# Residue replacements in a minibinder against a YaeQ family protein

Target, a YaeQ family protein: MALKATIFKSKVQIADMDRDYYAEHQLTLARHPSETDERMMVRLLAFAHNAADSLEFTRGLSSDEEADLWQKNLSGEIDLWIEVGLPTEERLRKASNRAARVLVYSYGRRTAPVWWHKLESPLARFDNLRVYHLAAEATEQLAAMAERNMDFSITIQDGHIWLADGTNNAEITPEIWK

Starting minibinder: MKWIEILAKFILKKFKKLAKKNDKKNMEKILKFIEQFIKFMKKNDKYSEKAIKLIKKLMKKLQKIFKKFLKKNKKKNN

Predicted complex (target, then binder):
């Protein structure tokens, strides 16, 4: 009795003025049965924040060896490895050794600060690792906007991310922890 | 609705900066993006006619700036 992922579709119009990246993407997000709407929407946010034609969602939670998202070059080398949630030190050490760049999008009102307190020192030596934190208010608003068919206008300027569906919006300013 | 006004302001400011930098390629990307965004809004019933009109007005402003940019670059190439 294997539980099936729920398929979400999202057309995103991205204007990233920090990177001069302006594009439309049609996304398919498979929400694993153990995955919340909040985590799925943080994956969507991470996609938009780093959008590129070669950036892709992976099997994520169903694979120990895959990032949540990654970008590979033509040689199959991993240029960008993205983690969502609160990965272990060992997982981040392996990611930092395998990819040119590693990003973490941490969230969780009480759990993320405890996690970071434990990991900040051990992870300090990884120069290719960036750790973001998303405020609970932002990730809760993102979760509330999740729909099976959801289209967004996403604007990025000066580190501020604005995500809107026409009636509702979320403002996300990722905090830099590392 | 407030969001559309913010987007329009950011895009216009960015477009003017690109013109000063002579960055024609990224100016063209923004023009194409706004054209696509208008189509996107028209297909989505969550966007009011007022919102669509505001972005159409932005497009006219960008096209005017781009026309001036092209004329200035023709003079420099002579």
């Amino acid at each position: 009795m294997a539980l099936k992922a729920t398929i979400f579709k999202s057309k995103v119009q991205i204007a990233d003025m920090d990177r001069d990246y302006y594009a439309e993407h049609q996304l398919t997000l498979a929400r694993h049965p153990s995955e919340t709407d909040e985590r799925m929407m943080v994956r969507l946010l991470a996609f938009a924040h780093n959008a590129a034609d070669s950036l892709e969602f992976t099997r994520g939670l169903s694979s120990d060896e895959e990032a949540d998202l990654w970008q590979k070059n033509l040689s199959g080398e991993i240029d960008l490895w993205i983690e969502v949630g609160l990965p272990t030190e060992e997982r981040l050490r392996k990611a930092s050794n395998r990819a040119a760049r590693v990003l973490v999008y941490s969230y969780g009102r009480r759990t993320a600060p405890v996690w970071w307190h434990k990991l900040e020192s051990p992870l300090a030596r990884f120069d290719n690792l960036r750790v973001y934190h998303l405020a609970a208010e932002a990730t809760e608003q993102l979760a509330a906007m999740a729909e099976r068919n959801m289209d967004f206008s996403i604007t990025i300027q000066d580190g501020h991310i604005w995500l809107a569906d026409g009636t509702n919006n979320a403002e996300i300013t990722p905090e830099i922890w590392k | 609705m407030k969001w559309i006004e913010i987007l329009a302001k950011f895009i216009l400011k960015k477009f003017k900066k690109l013109a000063k930098k002579n960055d024609k390629k990224n100016m063209e990307k923004i023009l194409k993006f706004i054209e696509q965004f208008i189509k996107f809004m028209k297909k989505n019933d969550k966007y009011s006619e007022k919102a669509i009109k505001l972005i159409k007005k932005l497009m006219k402003k960008l096209q005017k700036i781009f026309k001036k940019f092209l004329k200035k670059n023709k003079k420099k190439n002579n």

All structures and binding effects described here were computed rather than measured.

## K43E

In the K43E mutant, predicted recognition of the target improved over the starting design. The lysine, in the binder's second helix, had made no steady contact, whereas glutamate formed a salt bridge with target K11. Offering an acid to this basic strand residue probably outweighed the loss of a contact between binder Y47 and target D165. The mutant became the parent sequence.

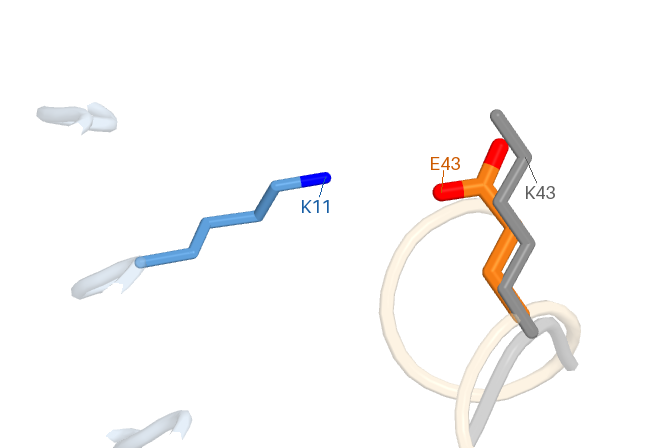
K43E beside target K11, with the old side chain gray, the new one orange and target residues blue. Dashes in these pictures mark polar contacts in a single prediction; the discussion ignores those that don't recur across predictions.

## K14R and K29G

Modelled affinity following K14R and K29G turned out lower. In the first helix, binder K14 had rested against target M17, hydrogen-bonded to its backbone and paired with target D20. Arginine kept the packing and salt bridge but lost the hydrogen bond. In the second helix, K29 had only grazed target D20 and Y22, and glycine grazed Y22 alone. Glycine tends to destabilize helices, a possible cause, but the replacements were not separated. Neither was kept.

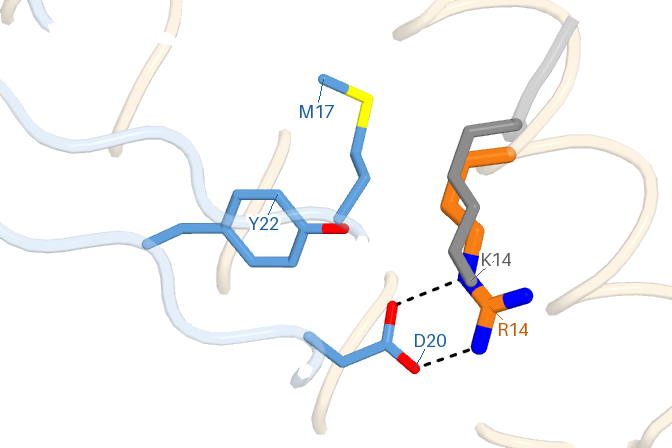
K14R with target M17, D20 and Y22.

## K14T

With K14T, binding to the target dropped sharply in the model. Threonine still touched target M17 but lost both the backbone hydrogen bond and the salt bridge with target D20. This single replacement suggested that nonpolar contact was not enough here, and that a long, positive side chain was needed to reach the acidic loop-side patch. The parent sequence stayed.

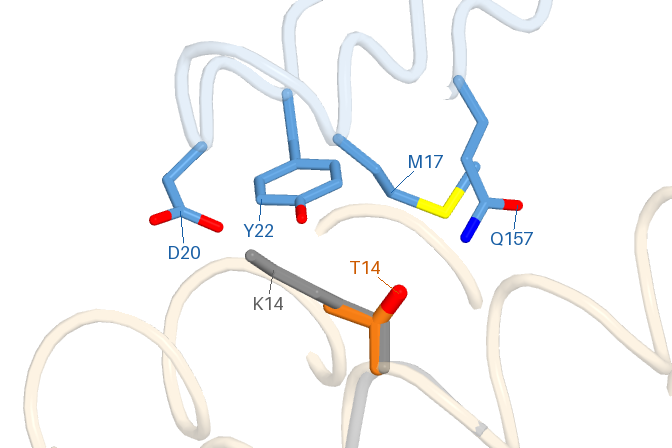
K14T with target M17, D20, Y22 and Q157.

## F33V and Q36S

The mutant carrying F33V and Q36S had greatly diminished predicted binding. From the second helix, binder F33 had covered target Q13, I14, A15 and Y22, whereas valine reached only Y22. Serine gained a hydrogen bond involving the backbone with target Q13, which glutamine had merely brushed. Binder F37 lost Q13, while W3 and Y47 gained contacts elsewhere. Removing a broad ring from the strand surface was the likelier cause, though it was not isolated. Both replacements were discarded.

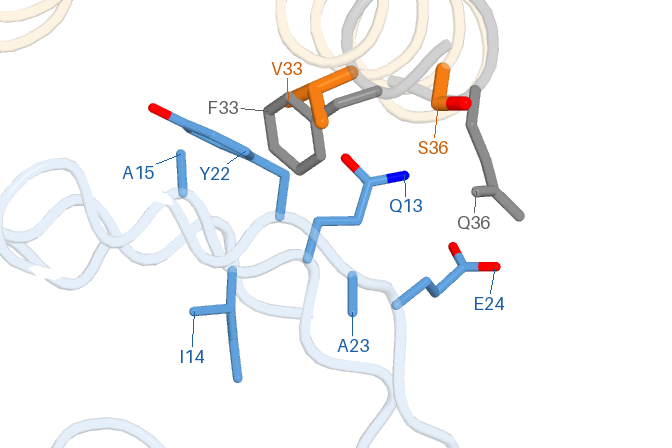
F33V and Q36S with target Q13, I14, A15, Y22, A23 and E24.

## W3Y and Q36I

The computed effect of W3Y and Q36I was better target engagement than in the parent sequence. Near the start of the first helix, tryptophan had lain against target S153 and A164. Tyrosine kept these contacts, added target T155 and W162, and hydrogen-bonded to the S153 and T155 side chains and the backbone from S153 to T155. A ring tipped with a hydroxyl plausibly suited this partly polar strand surface.

Binder I36, like the glutamine before it, only skimmed target Q13 and E24. The contacts therefore pointed to Y3, although no mutant separated the two. Both entered the parent sequence.

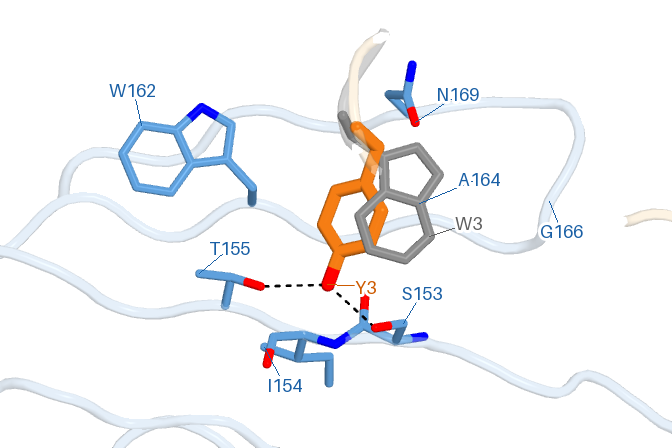
W3Y with target S153, I154, T155, W162 and A164.

## K14I and F37R

Together, K14I and F37R greatly weakened predicted affinity. The model could not place this binder reliably, so the new contacts were unknown. Isoleucine could not have reproduced the salt bridge from binder K14 to target D20, and arginine put a flexible charge where F37, in the second helix, had lain against target Q13 and S153. Either might have been responsible, and the parent sequence was retained.

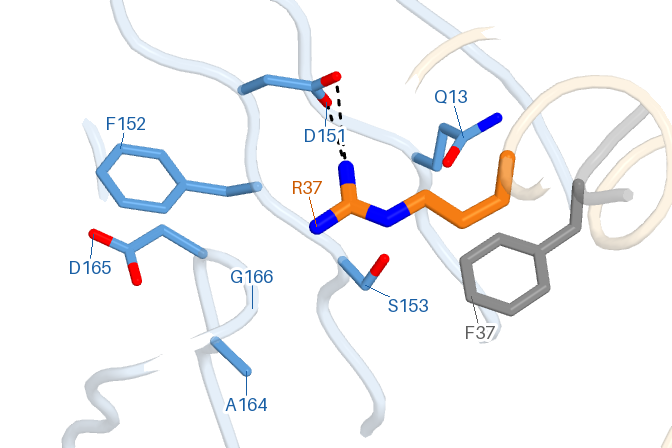
F37R with target Q13, D151, F152 and S153.

## K14R and F37H

In the mutant with K14R and F37H, predicted recognition improved over the parent sequence. Arginine again kept target M17 and the D20 salt bridge while giving up the backbone hydrogen bond. Histidine preserved the ring contacts with target Q13 and S153 and added a hydrogen bond to S153, a reasonable match for these polar neighbors. Binder I11, F33 and I36 gained contacts with target Y22, A23 and E24, respectively, while K29 lost Y22.

K14R had now appeared in both a poorer and a better mutant, so its partner replacement may have decided each result. This pair was carried forward.

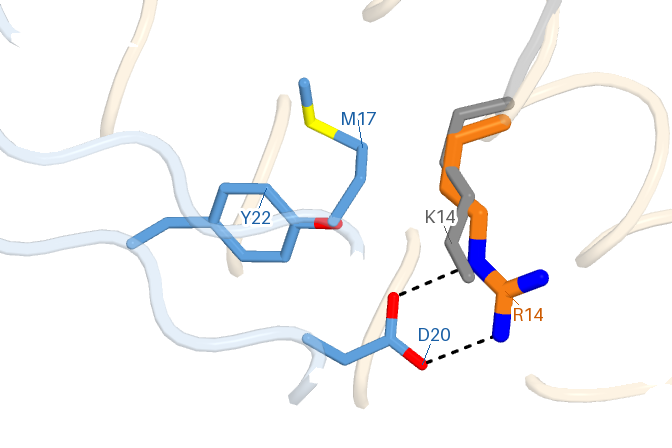
K14R with target M17, D20 and Y22.

## I30A and Y47I

Computed affinity following I30A and Y47I was much lower. Alanine in the second helix still touched target Y22, though with less nonpolar surface to offer. In the binder's following loop, Y47 had rested on target G166, which isoleucine scarcely reached. Binder Y3 also lost its hydrogen bonds to target S153, and L7 lost target T155. The disturbance thus seemed to spread to the first helix. Neither replacement was kept.

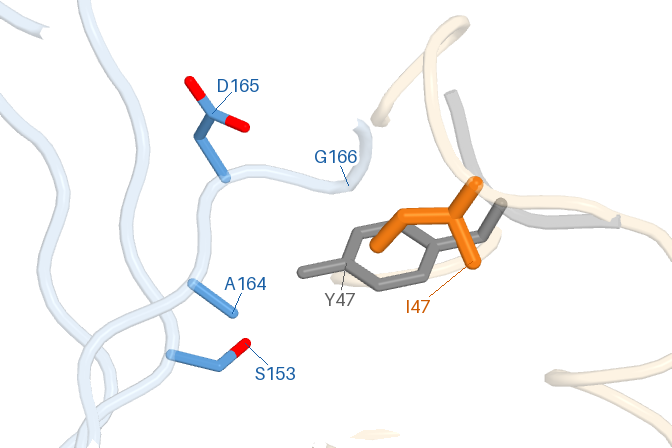
Y47I with target S153, A164, D165 and G166.

## R14E and I30V

With R14E and I30V, modelled binding dropped. Glutamate maintained contact with target M17 but set a negative charge beside target D20, where arginine had formed a salt bridge. Valine still met target Y22, and binder I36 lost target E24. Charge repulsion was the most evident explanation, though the smaller valine may have contributed. The parent sequence was unchanged.

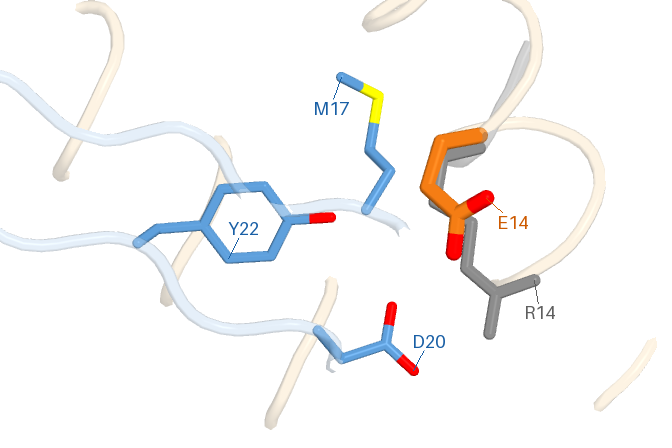
R14E with target M17, D20 and Y22.

## Y3K and R14K

The mutant combining Y3K and R14K showed greatly diminished binding in the prediction. Binder K3 lay against target W162, A164 and N169, without any of tyrosine's hydrogen bonds to the S153–T155 strand. K14 recovered the backbone hydrogen bond to target M17 and kept the D20 salt bridge. Binder K46 and Y47 gained target D165, while I36 lost target E24 and H37 stopped packing against target S153. Because lysine had served at position 14 in earlier parent sequences, losing Y3 was the more plausible cause. The mutant was set aside.

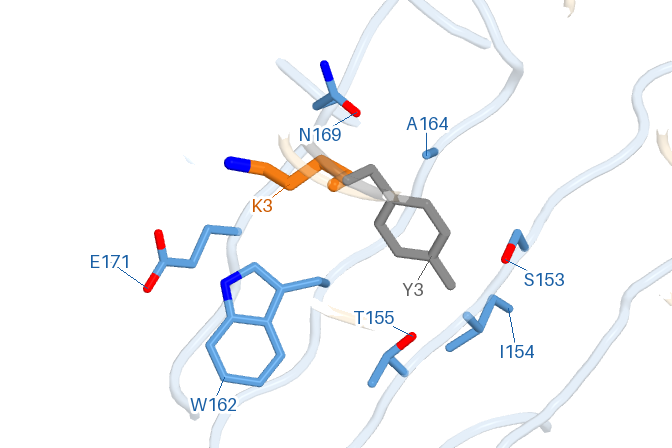
Y3K with target S153, I154, T155, W162, A164 and N169.

## F10L

The effect of F10L on predicted target engagement was negligible. From the first helix, leucine reached target M17, Q157 and W162, just as phenylalanine had. This patch apparently accepted nonpolar bulk without requiring an aromatic ring. With no clear gain, the parent sequence kept F10.

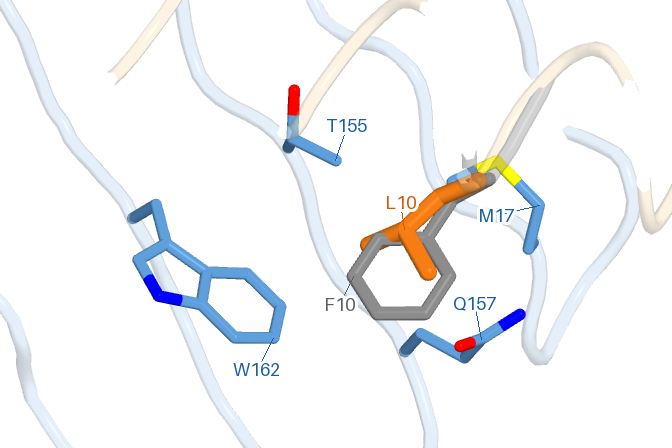
F10L with target M17, T155, Q157 and W162.

## Y47L

Y47L weakened computed affinity. Leucine still lay against target G166, but binder L7 lost target T155 and H37 no longer packed against target S153. The local contact did not explain the decline. Since L7 had also lost T155 in the mutant containing Y47I, the flat tyrosine ring may have helped seat the binder as a whole. Y47 was retained.

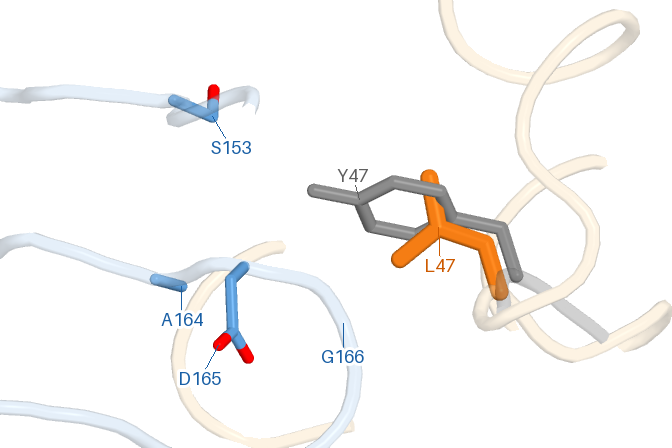
Y47L with target S153, A164, D165 and G166.

## N26S and K46R

In the mutant with N26S and K46R, predicted recognition was about equal to that of the parent sequence. Early in the second helix, serine largely gave up asparagine's contact with target D20. In the binder loop, arginine kept lysine's salt bridge with target E147 and its contact with G166, and added a salt bridge with target D165. The effects may have been small or may have cancelled. Neither replacement was adopted.

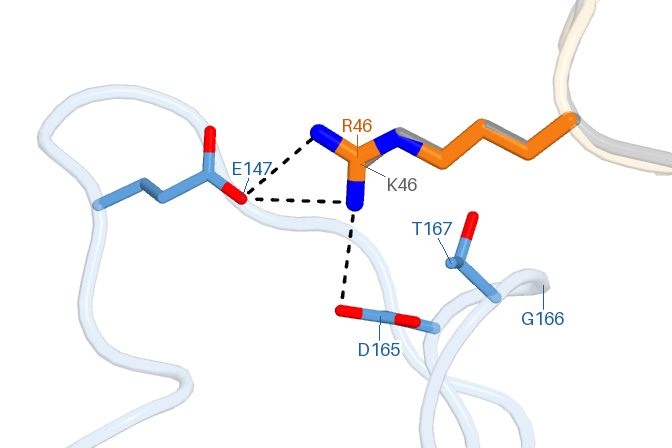
K46R with target E147, D165, G166 and T167.

## K46N

Modelled affinity following K46N was essentially unchanged. Asparagine lost the salt bridge with target E147, but hydrogen-bonded to the backbone of target D165 and stayed against G166. Unlike position 14, this loop position did not appear to need a positive charge, perhaps because another polar contact could substitute. The parent sequence kept K46.

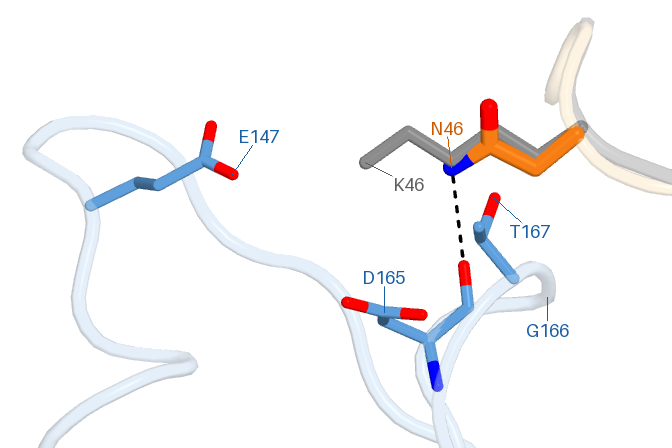
K46N with target E147, D165, G166 and T167.

## L7F and F33L

With L7F and F33L, binding dropped according to the model. In the first helix, L7 had sat against target T155, whereas the larger phenylalanine only brushed A15, S153 and T155. Binder L33 kept target A15, Y22 and A23 but lost Q13 and I14.

Binder Y3 also lost its hydrogen bond to the target T155 backbone, and I11 and I36 lost contacts, although K29 and Y47 gained some. The result agreed with a preference for a ring at position 33, but a poor fit of F7 could also have explained it. Both were discarded.

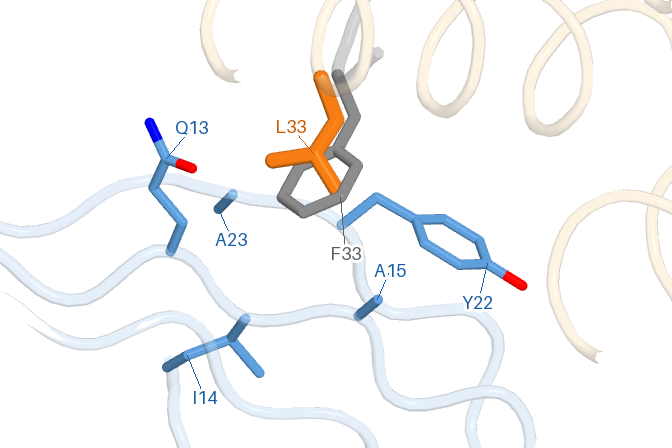
F33L with target Q13, I14, A15, Y22 and A23.

## Y3K and F40A

The mutant bearing Y3K and F40A had diminished predicted binding. Lysine again traded the strand hydrogen bonds for contact with target W162, A164 and N169. In the second helix, binder F40 had covered target K11, Q13 and D151, while alanine made only glancing contact with Q13, E24 and D151. Both losses could have mattered, yet the decline was milder than with Y3K and R14K, a difference the contacts did not explain. The parent sequence stayed.

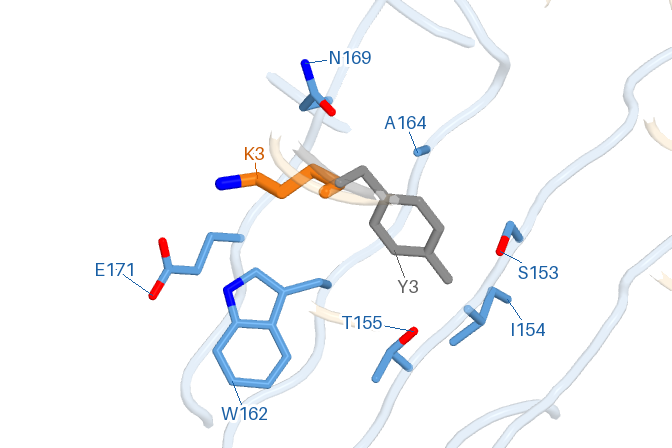
Y3K with target S153, I154, T155, W162, A164 and N169.

## I6L and F40Y

The computed effect of I6L and F40Y left target engagement comparable to the parent sequence. In the first helix, leucine kept isoleucine's contact with target W162 and added T155. Tyrosine remained against target Q13 and D151 but lost K11. These conservative replacements appeared tolerable together, but they were not carried forward.

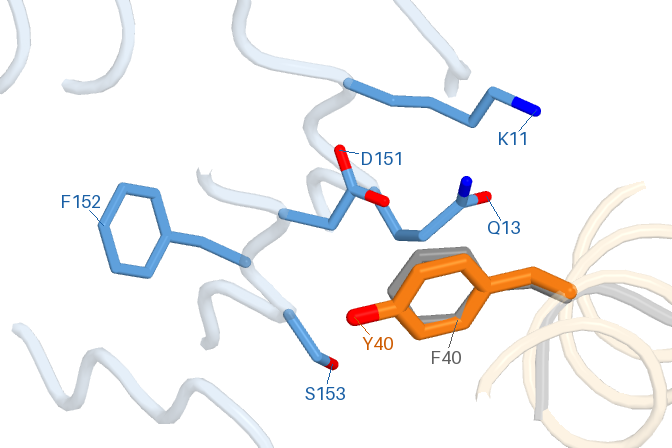
F40Y with target K11, Q13, D151, F152 and S153.

## The final design and the target's preferences

The best design carried W3Y, K14R, Q36I, F37H and K43E. It was predicted to bind far better than the starting design, with a confidently modelled interface.

Final sequence: MKYIEILAKFILKRFKKLAKKNDKKNMEKILKFIEIHIKFMKENDKYSEKAIKLIKKLMKKLQKIFKKFLKKNKKKNN

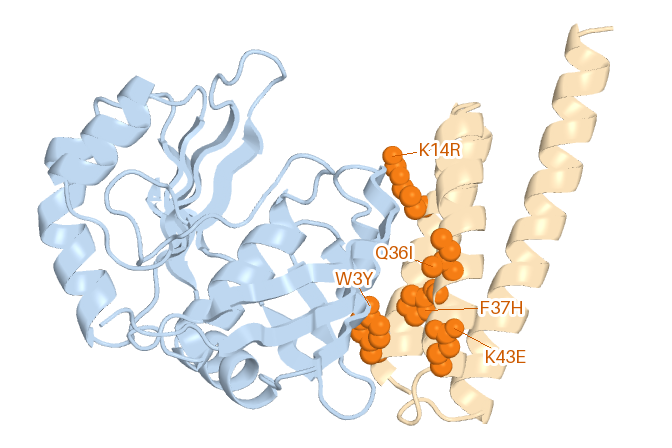
The whole final complex, with the target pale blue, the binder pale orange and side chains that differ from the start as orange spheres.

In the binder's first helix, the predictions favored tyrosine at position 3, hydrogen-bonding to the target's S153–T155 strand, and a long positive side chain at position 14, facing target M17 and D20. Nonpolar residues at positions 6, 7, 10 and 11 supplied the packing between them, and position 10 accepted either leucine or phenylalanine.

In the second helix, they favored phenylalanine at position 33 over target Q13–A15 and Y22, histidine at position 37 beside target S153, and an aromatic ring at position 40, though these preferences came from paired replacements. Glutamate at position 43 helped on its own, but its salt bridge with target K11 was not evident in the final model. In the loop, tyrosine was preferred at position 47 against target G166, while position 46 tolerated different polar side chains.

The predictions argued against a short, uncharged or acidic residue at binder position 14, lysine at position 3, smaller side chains at position 33 and aliphatic substitutes for Y47. Overall, they favored rings lying across the target's strands, polar groups that hydrogen-bonded to those strands, and charges complementary to the target's D20 and K11.